Substitutions in a nanobody against a TetR family regulator

The target is a bacterial transcriptional regulator of the TetR family.

Target sequence: MPEDSVEHAVGDGLLLLHEDFRNPVLRARGAAWGTVLARALGRPLHADEAEGVRLGCQLARVWQGALVWWAFTREGAPRVALKTALEDWLRTAGY

Starting nanobody, numbered sequentially rather than by an antibody scheme: QVQLQESGGGLVQAGGSLRLSCAASGNPDDLRILGWYRQAPGKEREFVAAIRRGGSANYADSVKGRFTISRDNAKNTVYLQMNSLKPEDTAVYYCASLFGFYWGQGTQVTVSS

Predicted complex (target, then binder):
Amino acid sequence: MPEDSVEHAVGDGLLLLHEDFRNPVLRARGAAWGTVLARALGRPLHADEAEGVRLGCQLARVWQGALVWWAFTREGAPRVALKTALEDWLRTAGY
Amino acid sequence: QVQLQESGGGLVQAGGSLRLSCAASGNPDDLRILGWYRQAPGKEREFVAAIRRGGSANYADSVKGRFTISRDNAKNTVYLQMNSLKPEDTAVYYCASLFGFYWGQGTQVTVSS
Repeated sequence: MPEDSVEHAVGDGLLLLHEDFRNPVLRARGAAWGTVLARALGRPLHADEAEGVRLGCQLARVWQGALVWWAFTREGAPRVALKTALEDWLRTAGY
Repeated sequence: QVQLQESGGGLVQAGGSLRLSCAASGNPDDLRILGWYRQAPGKEREFVAAIRRGGSANYADSVKGRFTISRDNAKNTVYLQMNSLKPEDTAVYYCASLFGFYWGQGTQVTVSS
């Protein structure tokens, strides 16, 4: 894989994310999507909806962090990296 | 790898009961939390209930008091007891591992009025 090609793809991705943060409409859409994701991730974990959303927010951060680090390392399949990170979170959180 | 196989679906009159089973096998780490989801025609999949290995469970508001999830850890089987069934409970019911990494094929539940 050409190093130029990979470096440009990572750089372009960071530029696009930067524009999302600067655009109020895109920021609002991202925040709304994040809430939906957190609710979905947390529902199986807790009967109280507010606590489920709190846990789901933690999981959403772990999810995205795992994919970012996989994108830098490219070790193994991204599905495996994600699953490992989420399982580590479950053990730490007492699940 | 995890395998999940649902059974127990069928046709039942409103007010009736059904018991669904999900036979699970595979890595125990993937089986610590198992749940039931359902999808009615034309609707998004929705959470029904989940149960931890230790037996604690949580439910969607729409099924609380009518559905009971349980598990037999020796048989690696999860059950969904569905009582006081309503036509709006009609859906394909899926057994799933936490976060949706593994899903069963689904079992149809049809509640007639």

All structures and outcomes here come from computed models of the interface, and none has been measured.

Trial 1. In the binder's CDR3 loop, Phe99 rests against the target's Leu41, Leu59, Leu86 and Leu90. What does Phe99→Leu do?

Prediction: The calculation favors it, and Leu99 is carried forward. The leucine keeps target Leu86 and trades the other partners for Pro44 and Leu45, which binder Leu98 gives up. Binder Tyr102 gains a hydrogen bond to target Lys83, while binder Asp29 loses its salt bridge to target Arg91. A compact aliphatic side chain may fit this hydrophobic surface more comfortably than a rigid ring.

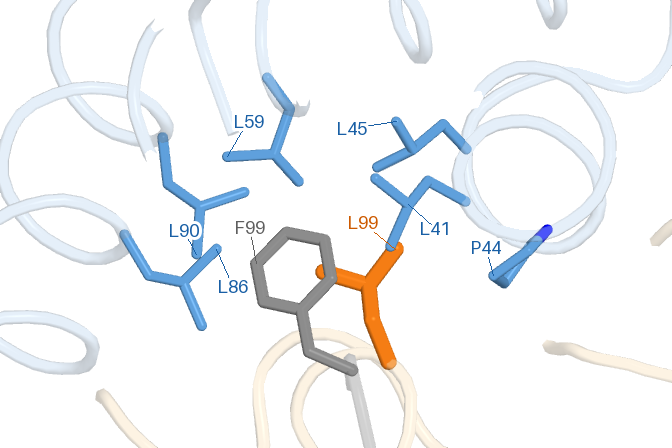
Phe99→Leu, with the old side chain gray, the new one orange, and target residues including Pro44, Leu45 and Leu86 blue. In every panel, a dashed line is a polar contact in that particular model; a bond that most other predictions lack is treated as absent in the text.

Trial 2. Binder Leu98 now lies against target Leu86. How does Leu98→Thr compare with the best design so far?

Prediction: Predicted affinity falls, so Leu98 stays. Threonine only grazes target Leu90, and the neighboring binder Leu99 shifts from target Pro44 and Leu45 toward Leu90. Binder Phe101 also stops packing against target Arg79. A residue that branches close to the backbone may disturb how the loop sits.

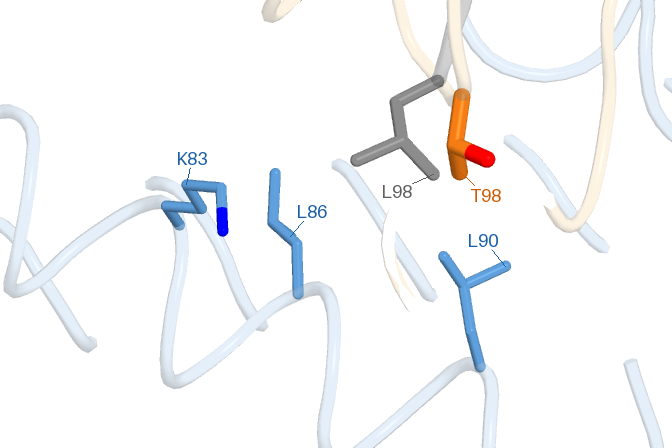
Leu98→Thr beside target Lys83, Leu86 and Leu90.

Trial 3. Binder Arg52, in CDR2, hydrogen-bonds to the backbone of target Pro44 and touches Leu45 and Tyr95, while binder Leu98 meets target Leu86. What follows from Arg52→Met with Leu98→Tyr?

Prediction: The pair is disfavored by the calculation and dropped. Met52 preserves the packing but cannot make the hydrogen bond. Tyr98 bonds to the backbone of target Leu41 and spreads over Leu41, Pro44, Leu45, Leu59 and Leu90. Meanwhile, binder Asn58 loses its bond to the backbone of target Arg43. The lost CDR2 bonds may outweigh the added packing, though neither substitution is tested alone.

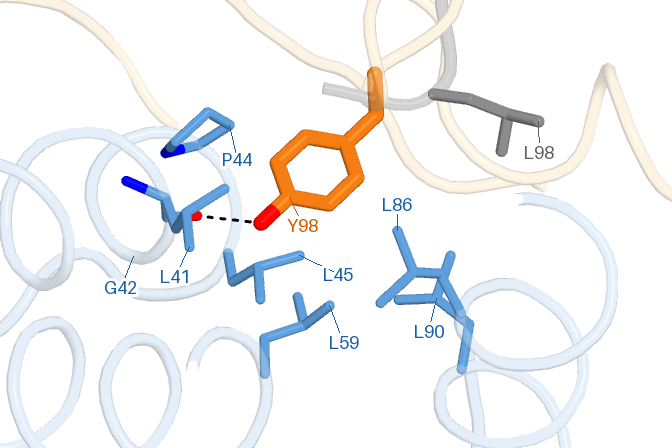
Leu98→Tyr among target Leu41, Pro44, Leu45, Leu59 and Leu90.

Trial 4. Binder Ile33, in CDR1, lightly brushes target Pro44, Leu45, Leu90 and Tyr95, and binder Leu98 still contacts target Leu86. How do Ile33→Tyr and Leu98→Gln fare together?

Prediction: Predicted affinity falls sharply, and neither is kept. The model cannot place this binder reliably, so there are no new contacts to interpret. Crowding by the larger ring at position 33 is one possibility, but the glutamine may also contribute.

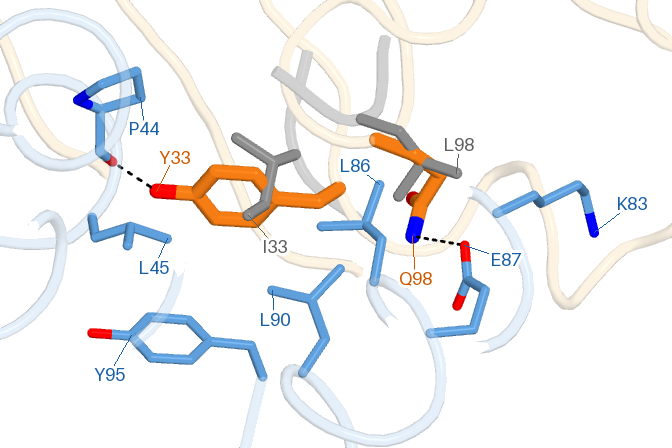
Ile33→Tyr and Leu98→Gln near target Pro44, Leu45, Leu86, Leu90 and Tyr95.

Trial 5. Neither Pro28 in the binder's CDR1 nor Ser56 in its CDR2 touches the target consistently. What is the effect of Pro28→Glu with Ser56→Asn?

Prediction: Predicted affinity is essentially unchanged, and the best design so far stands. The new residues also find no lasting partner, although binder Arg52 and Asn58 rearrange their hydrogen bonds to the target backbone. Both substitutions are probably tolerated because they lie outside the contact surface.

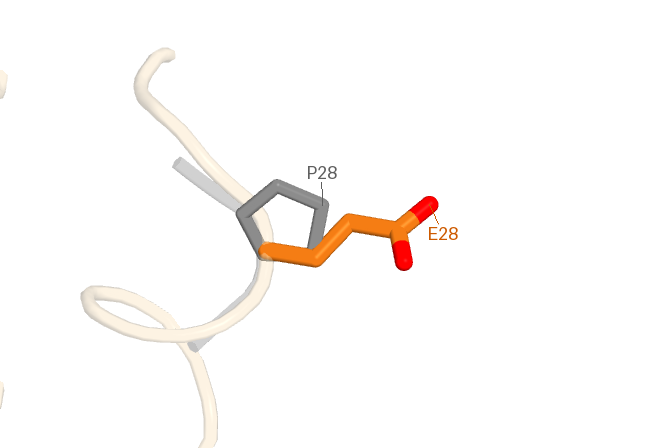
Pro28→Glu, with no target residue near enough to be drawn.

Trial 6. Binder Asn58, in CDR2, hydrogen-bonds to the backbone of target Arg43 and sits against His46 and Ala47. What happens with Asn58→Trp?

Prediction: The calculation strongly disfavors it, and Asn58 remains. No dependable bound arrangement emerges. A small amide can both donate and accept hydrogen bonds along an exposed backbone, and a bulky indole probably cannot fit the same space or reproduce that bonding.

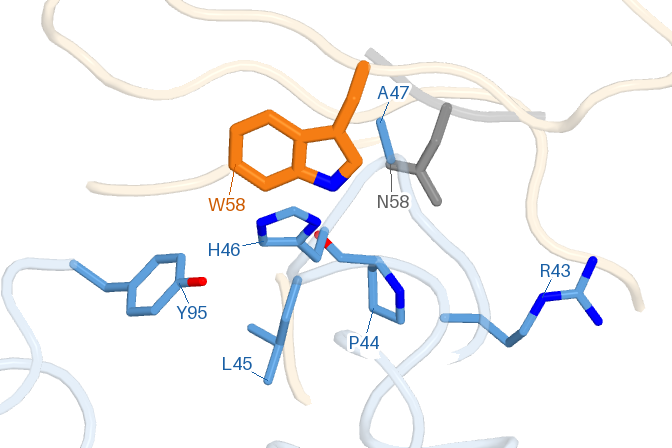
Asn58→Trp alongside target Arg43, Pro44, His46 and Ala47.

Trial 7. Binder Leu31, in CDR1, has no regular partner on the target, whereas binder Leu98 touches target Leu86. What do Leu31→Phe and Leu98→Asn do together?

Prediction: Predicted affinity rises, and both join the best design so far. Phe31 likewise makes no consistent contact, and Asn98 settles against target Leu90. Binder Asp29 regains its salt bridge to target Arg91 and binder Ile33 packs against target Tyr95, while binder Tyr102 loses its bond to target Lys83. The new side chains' own contacts do not explain the gain. It may come from a change in loop shape, which either substitution could cause.

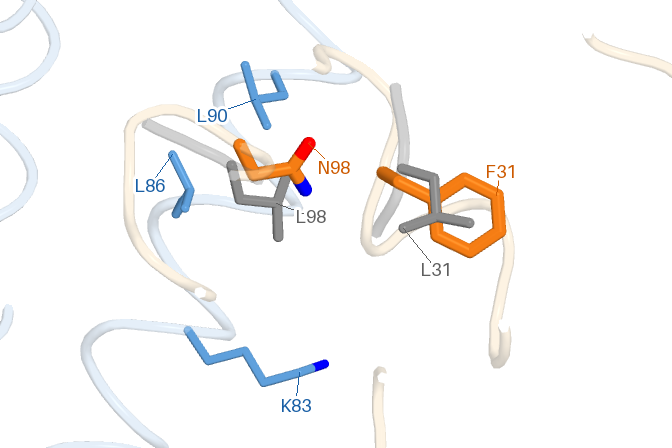
Leu31→Phe and Leu98→Asn, shown with target Lys83, Leu86 and Leu90.

Trial 8. Binder Ile33 and Arg52 both lean on target Tyr95, and Arg52 also touches target Leu45 and bonds to the Pro44 backbone. How does the design respond to Ile33→Asn with Arg52→Asn?

Prediction: There is a large fall in predicted affinity, and the pair is discarded. Asn33 only skims target Pro44, Leu45 and Tyr95, and Asn52 hardly reaches Tyr95. New hydrogen bonds from binder Asn58 and Asn98 do not compensate. The short polar side chains probably leave the Tyr95 ring poorly covered.

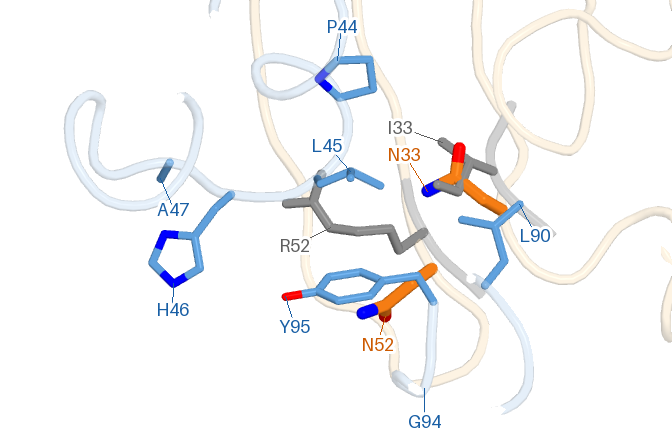
Ile33→Asn and Arg52→Asn near target Pro44, Leu45 and Tyr95.

Trial 9. Binder Ile33 contacts target Tyr95. What does Ile33→Leu do on its own?

Prediction: The calculation finds little difference, so Ile33 is retained. Leucine keeps target Tyr95 and adds Pro44, while the hydrogen bond to the Pro44 backbone passes from binder Arg52 to Asn58. The two isomers share size and hydrophobicity, which may be what this position mainly needs.

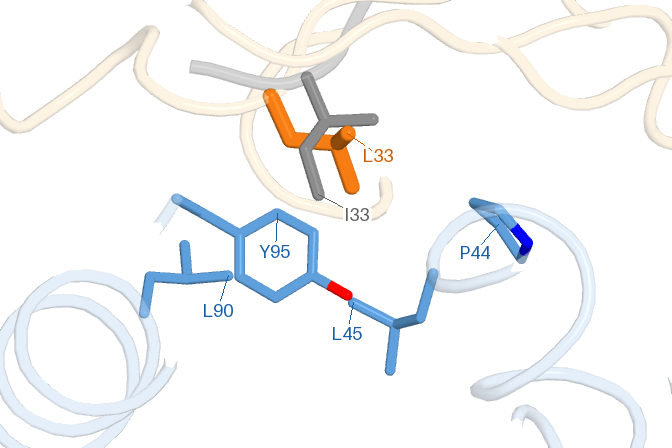
Ile33→Leu beside target Pro44, Leu45, Leu90 and Tyr95.

Trial 10. Binder Leu99 touches target Leu41, Pro44 and Leu45. Further along CDR3, Phe101 nestles among target Trp63, Arg79, Leu82, Lys83 and Leu86, and its backbone hydrogen-bonds to Arg79. What comes of Leu99→Ile with Phe101→Arg?

Prediction: The pair is heavily disfavored by the calculation and set aside. The model finds no trustworthy placement for the binder. A plausible cause is the positive charge introduced into a largely hydrophobic site bordered by target Arg79 and Lys83, although the isoleucine's share is unknown.

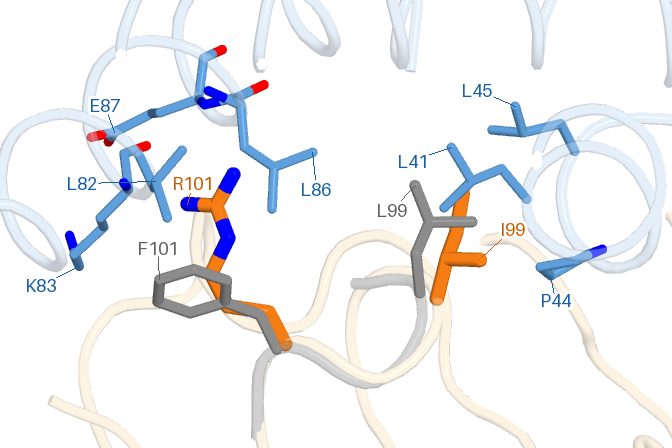
Leu99→Ile and Phe101→Arg laid onto the earlier design's pose, near target Pro44, Leu45, Lys83 and Leu86.

Trial 11. With binder Ile33 against target Tyr95, and binder Leu99 against target Leu41, Pro44 and Leu45, what is the result of Ile33→Phe and Leu99→Tyr?

Prediction: Predicted affinity falls steeply, and both aliphatic residues stay. The modelled complex is too uncertain to show contacts. The rings may overfill the space around target Pro44 and Leu45, which would agree with trials 1 and 4, but their effects cannot be separated.

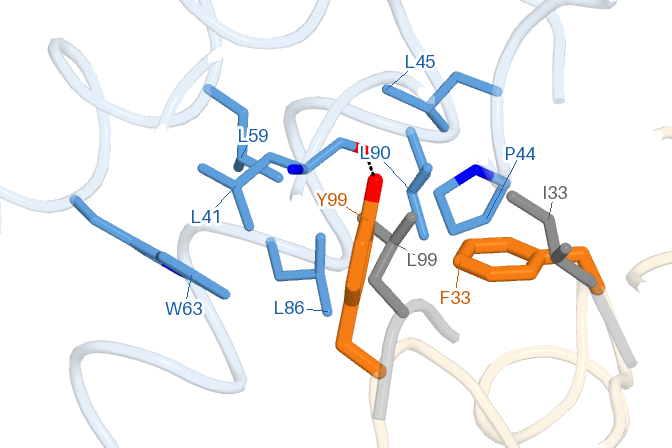
Ile33→Phe and Leu99→Tyr among target Leu41, Pro44, Leu45 and Leu90.

Trial 12. Binder Ile33 rests on target Tyr95, while Tyr102 in the binder's CDR3 makes only glancing contact with target Arg79 and Lys83. How do Ile33→Lys and Tyr102→His fare?

Prediction: The calculation disfavors them by a wide margin, and neither is adopted. The binder's position on the target is unresolved. Burying a lysine charge against nonpolar surface could be costly, though the histidine may matter too.

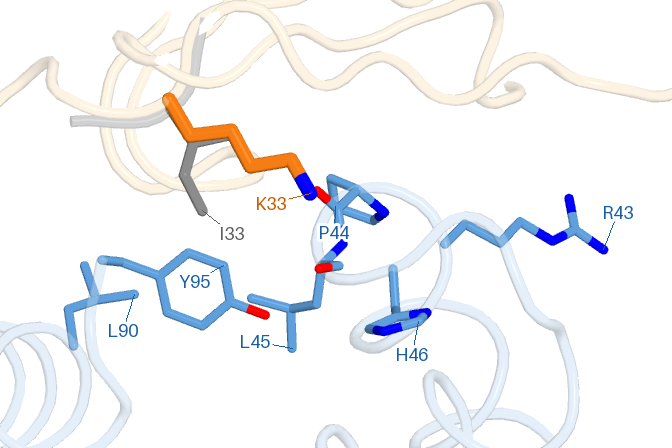
Ile33→Lys superimposed on the earlier design's pose, near target Pro44, Leu45, Leu90 and Tyr95.

Trial 13. Binder Asp29, in CDR1, forms a salt bridge with target Arg91, and binder Phe101 occupies the site lined by target Trp63, Arg79, Leu82, Lys83 and Leu86. What happens with Asp29→Arg and Phe101→Thr?

Prediction: Predicted affinity falls far below that of the best design so far, which is kept. With no reliable complex, any explanation rests on chemistry alone. Threonine would leave much of the ring's site empty, and the new arginine could repel target Arg91.

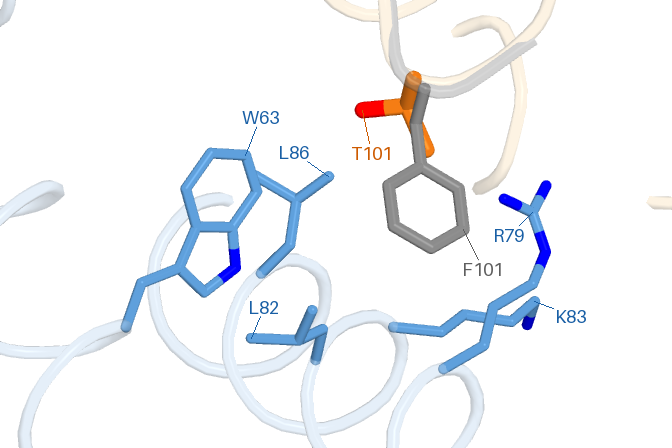
Phe101→Thr laid onto the earlier design's pose, among target Trp63, Arg79, Leu82, Lys83 and Leu86.

Trial 14. Binder Arg52 bonds to the backbone of target Pro44 and touches Leu45 and Tyr95. Binder Phe101 still sits between target Trp63 and the helix carrying Arg79 to Leu86. What do Arg52→Gln and Phe101→Trp do?

Prediction: This pair is favored by the calculation and carried forward. Gln52 hydrogen-bonds to the backbone of target Leu45 and stays against Tyr95. Trp101 packs against the same residues as the phenylalanine, without the backbone bond to target Arg79. The salt bridge from binder Asp29 to target Arg91 is also lost. The larger ring may fill its site more fully while glutamine preserves the arginine's role, but the gain belongs to the pair.

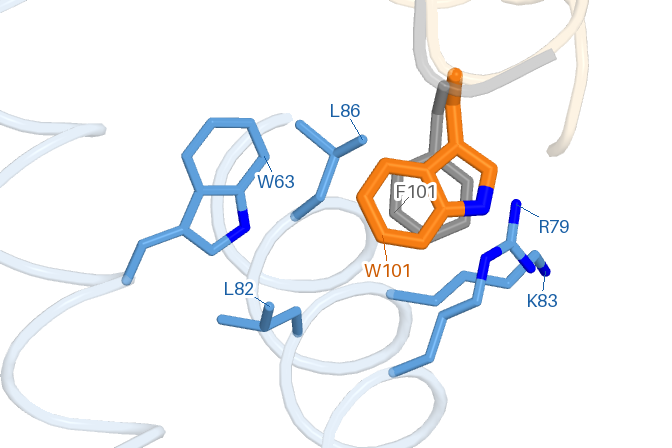
Phe101→Trp among target Trp63, Arg79, Leu82, Lys83 and Leu86.

Trial 15. Binder Trp101 now contacts target Trp63, Arg79, Leu82, Lys83 and Leu86. How does Trp101→Met compare?

Prediction: Predicted affinity falls, and the tryptophan stays. Methionine holds on to target Lys83 and Leu86 but loses Trp63, Arg79 and Leu82. This single substitution suggests that hydrophobicity is not enough, and that a broad ring is better able to span the site.

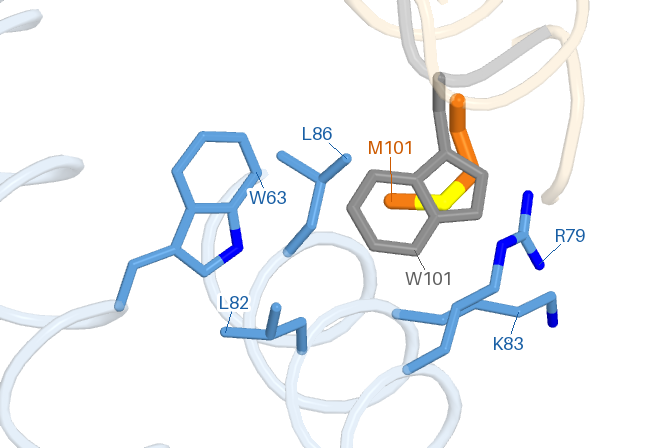
Trp101→Met among target Trp63, Arg79, Leu82, Lys83 and Leu86.

Trial 16. Binder Leu99 lies against target Pro44 and Leu45, and binder Trp101 reaches from target Lys83 and Leu86 to Trp63, Arg79 and Leu82. What follows from Leu99→Ile with Trp101→Tyr?

Prediction: The calculation disfavors the combination, so it is not kept. Ile99 retains the leucine's partners and adds target Leu41, and binder Asp29 again pairs with target Arg91. Tyr101, however, touches only target Lys83 and Leu86. The resemblance to methionine points to position 101 as the likelier cause, without proving it.

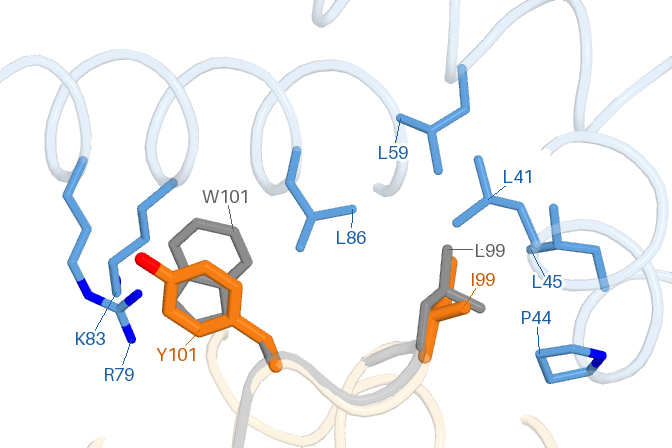
Leu99→Ile and Trp101→Tyr near target Leu41, Pro44, Leu45, Lys83 and Leu86.

Trial 17. Binder Tyr59, in CDR2, just brushes target Arg43, and binder Leu99 meets target Pro44 and Leu45. What is the effect of Tyr59→Ser with Leu99→His?

Prediction: Predicted affinity falls, and both substitutions are left behind. Ser59 has no persistent contact. His99 bonds to the backbone of target Leu41 and packs against Leu41, Pro44, Leu45 and Leu59, so the contacts alone do not explain the loss. Burying a polar ring may cost more than its hydrogen bond returns, or removing Tyr59 may unsettle CDR2.

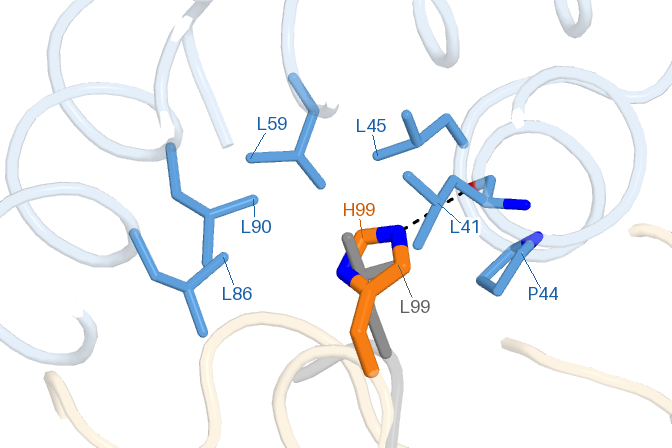
Leu99→His beside target Leu41, Pro44, Leu45 and Leu59.

The best design overall comes from trial 14 and carries Leu31→Phe, Arg52→Gln, Leu98→Asn, Phe99→Leu and Phe101→Trp. Its predicted affinity is far above that of the starting nanobody, and its interface is modelled with moderate confidence.

Final nanobody: QVQLQESGGGLVQAGGSLRLSCAASGNPDDFRILGWYRQAPGKEREFVAAIQRGGSANYADSVKGRFTISRDNAKNTVYLQMNSLKPEDTAVYYCASNLGWYWGQGTQVTVSS

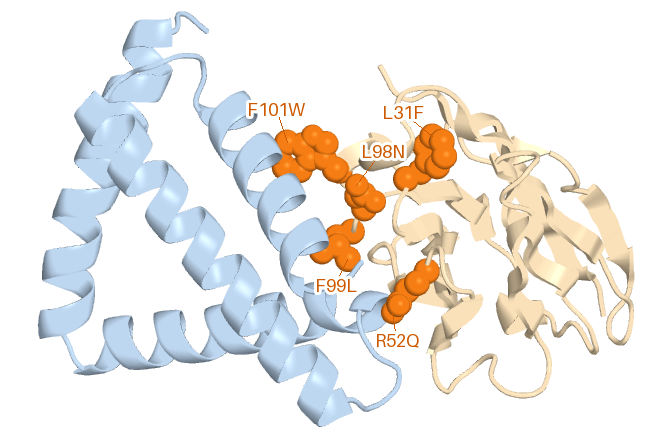
The final complex, with the target pale blue, the binder pale orange, and side chains that differ from the start as orange spheres.

The predictions favor a binder that fits the target's hydrophobic surfaces with side chains of matching size. In CDR3, that means a large, mostly nonpolar ring at position 101, tryptophan in the best design, reaching target Trp63, Arg79, Leu82, Lys83 and Leu86. It also means leucine at binder position 99, against target Pro44 and Leu45. Binder position 98 need not be hydrophobic, since asparagine beside target Leu90 is favored, at least together with binder Phe31.

In CDR1 and CDR2, the calculation prefers isoleucine or leucine at position 33 against target Tyr95, a residue such as glutamine at 52 that reaches both Tyr95 and the target backbone, and asparagine at 58 to bond along the backbone of target Arg43, Pro44 and Ala47. The final model also has binder Asp30 paired with target Lys83, binder Arg32 against target Leu90, Arg91 and Tyr95, and binder Phe47 and Ala50 against target Pro44, though no trial tests these positions.

The clearest things to avoid in the binder are tryptophan at 58, threonine at 98 and methionine at 101, each disfavored by the calculation on its own. Paired substitutions also argue, less directly, against aromatic, charged or short polar residues at 33, polar rings at 99, and arginine, threonine or tyrosine at 101. An added hydrogen bond or salt bridge does not reliably raise predicted affinity, and it seems to matter less than preserving the fit at these positions.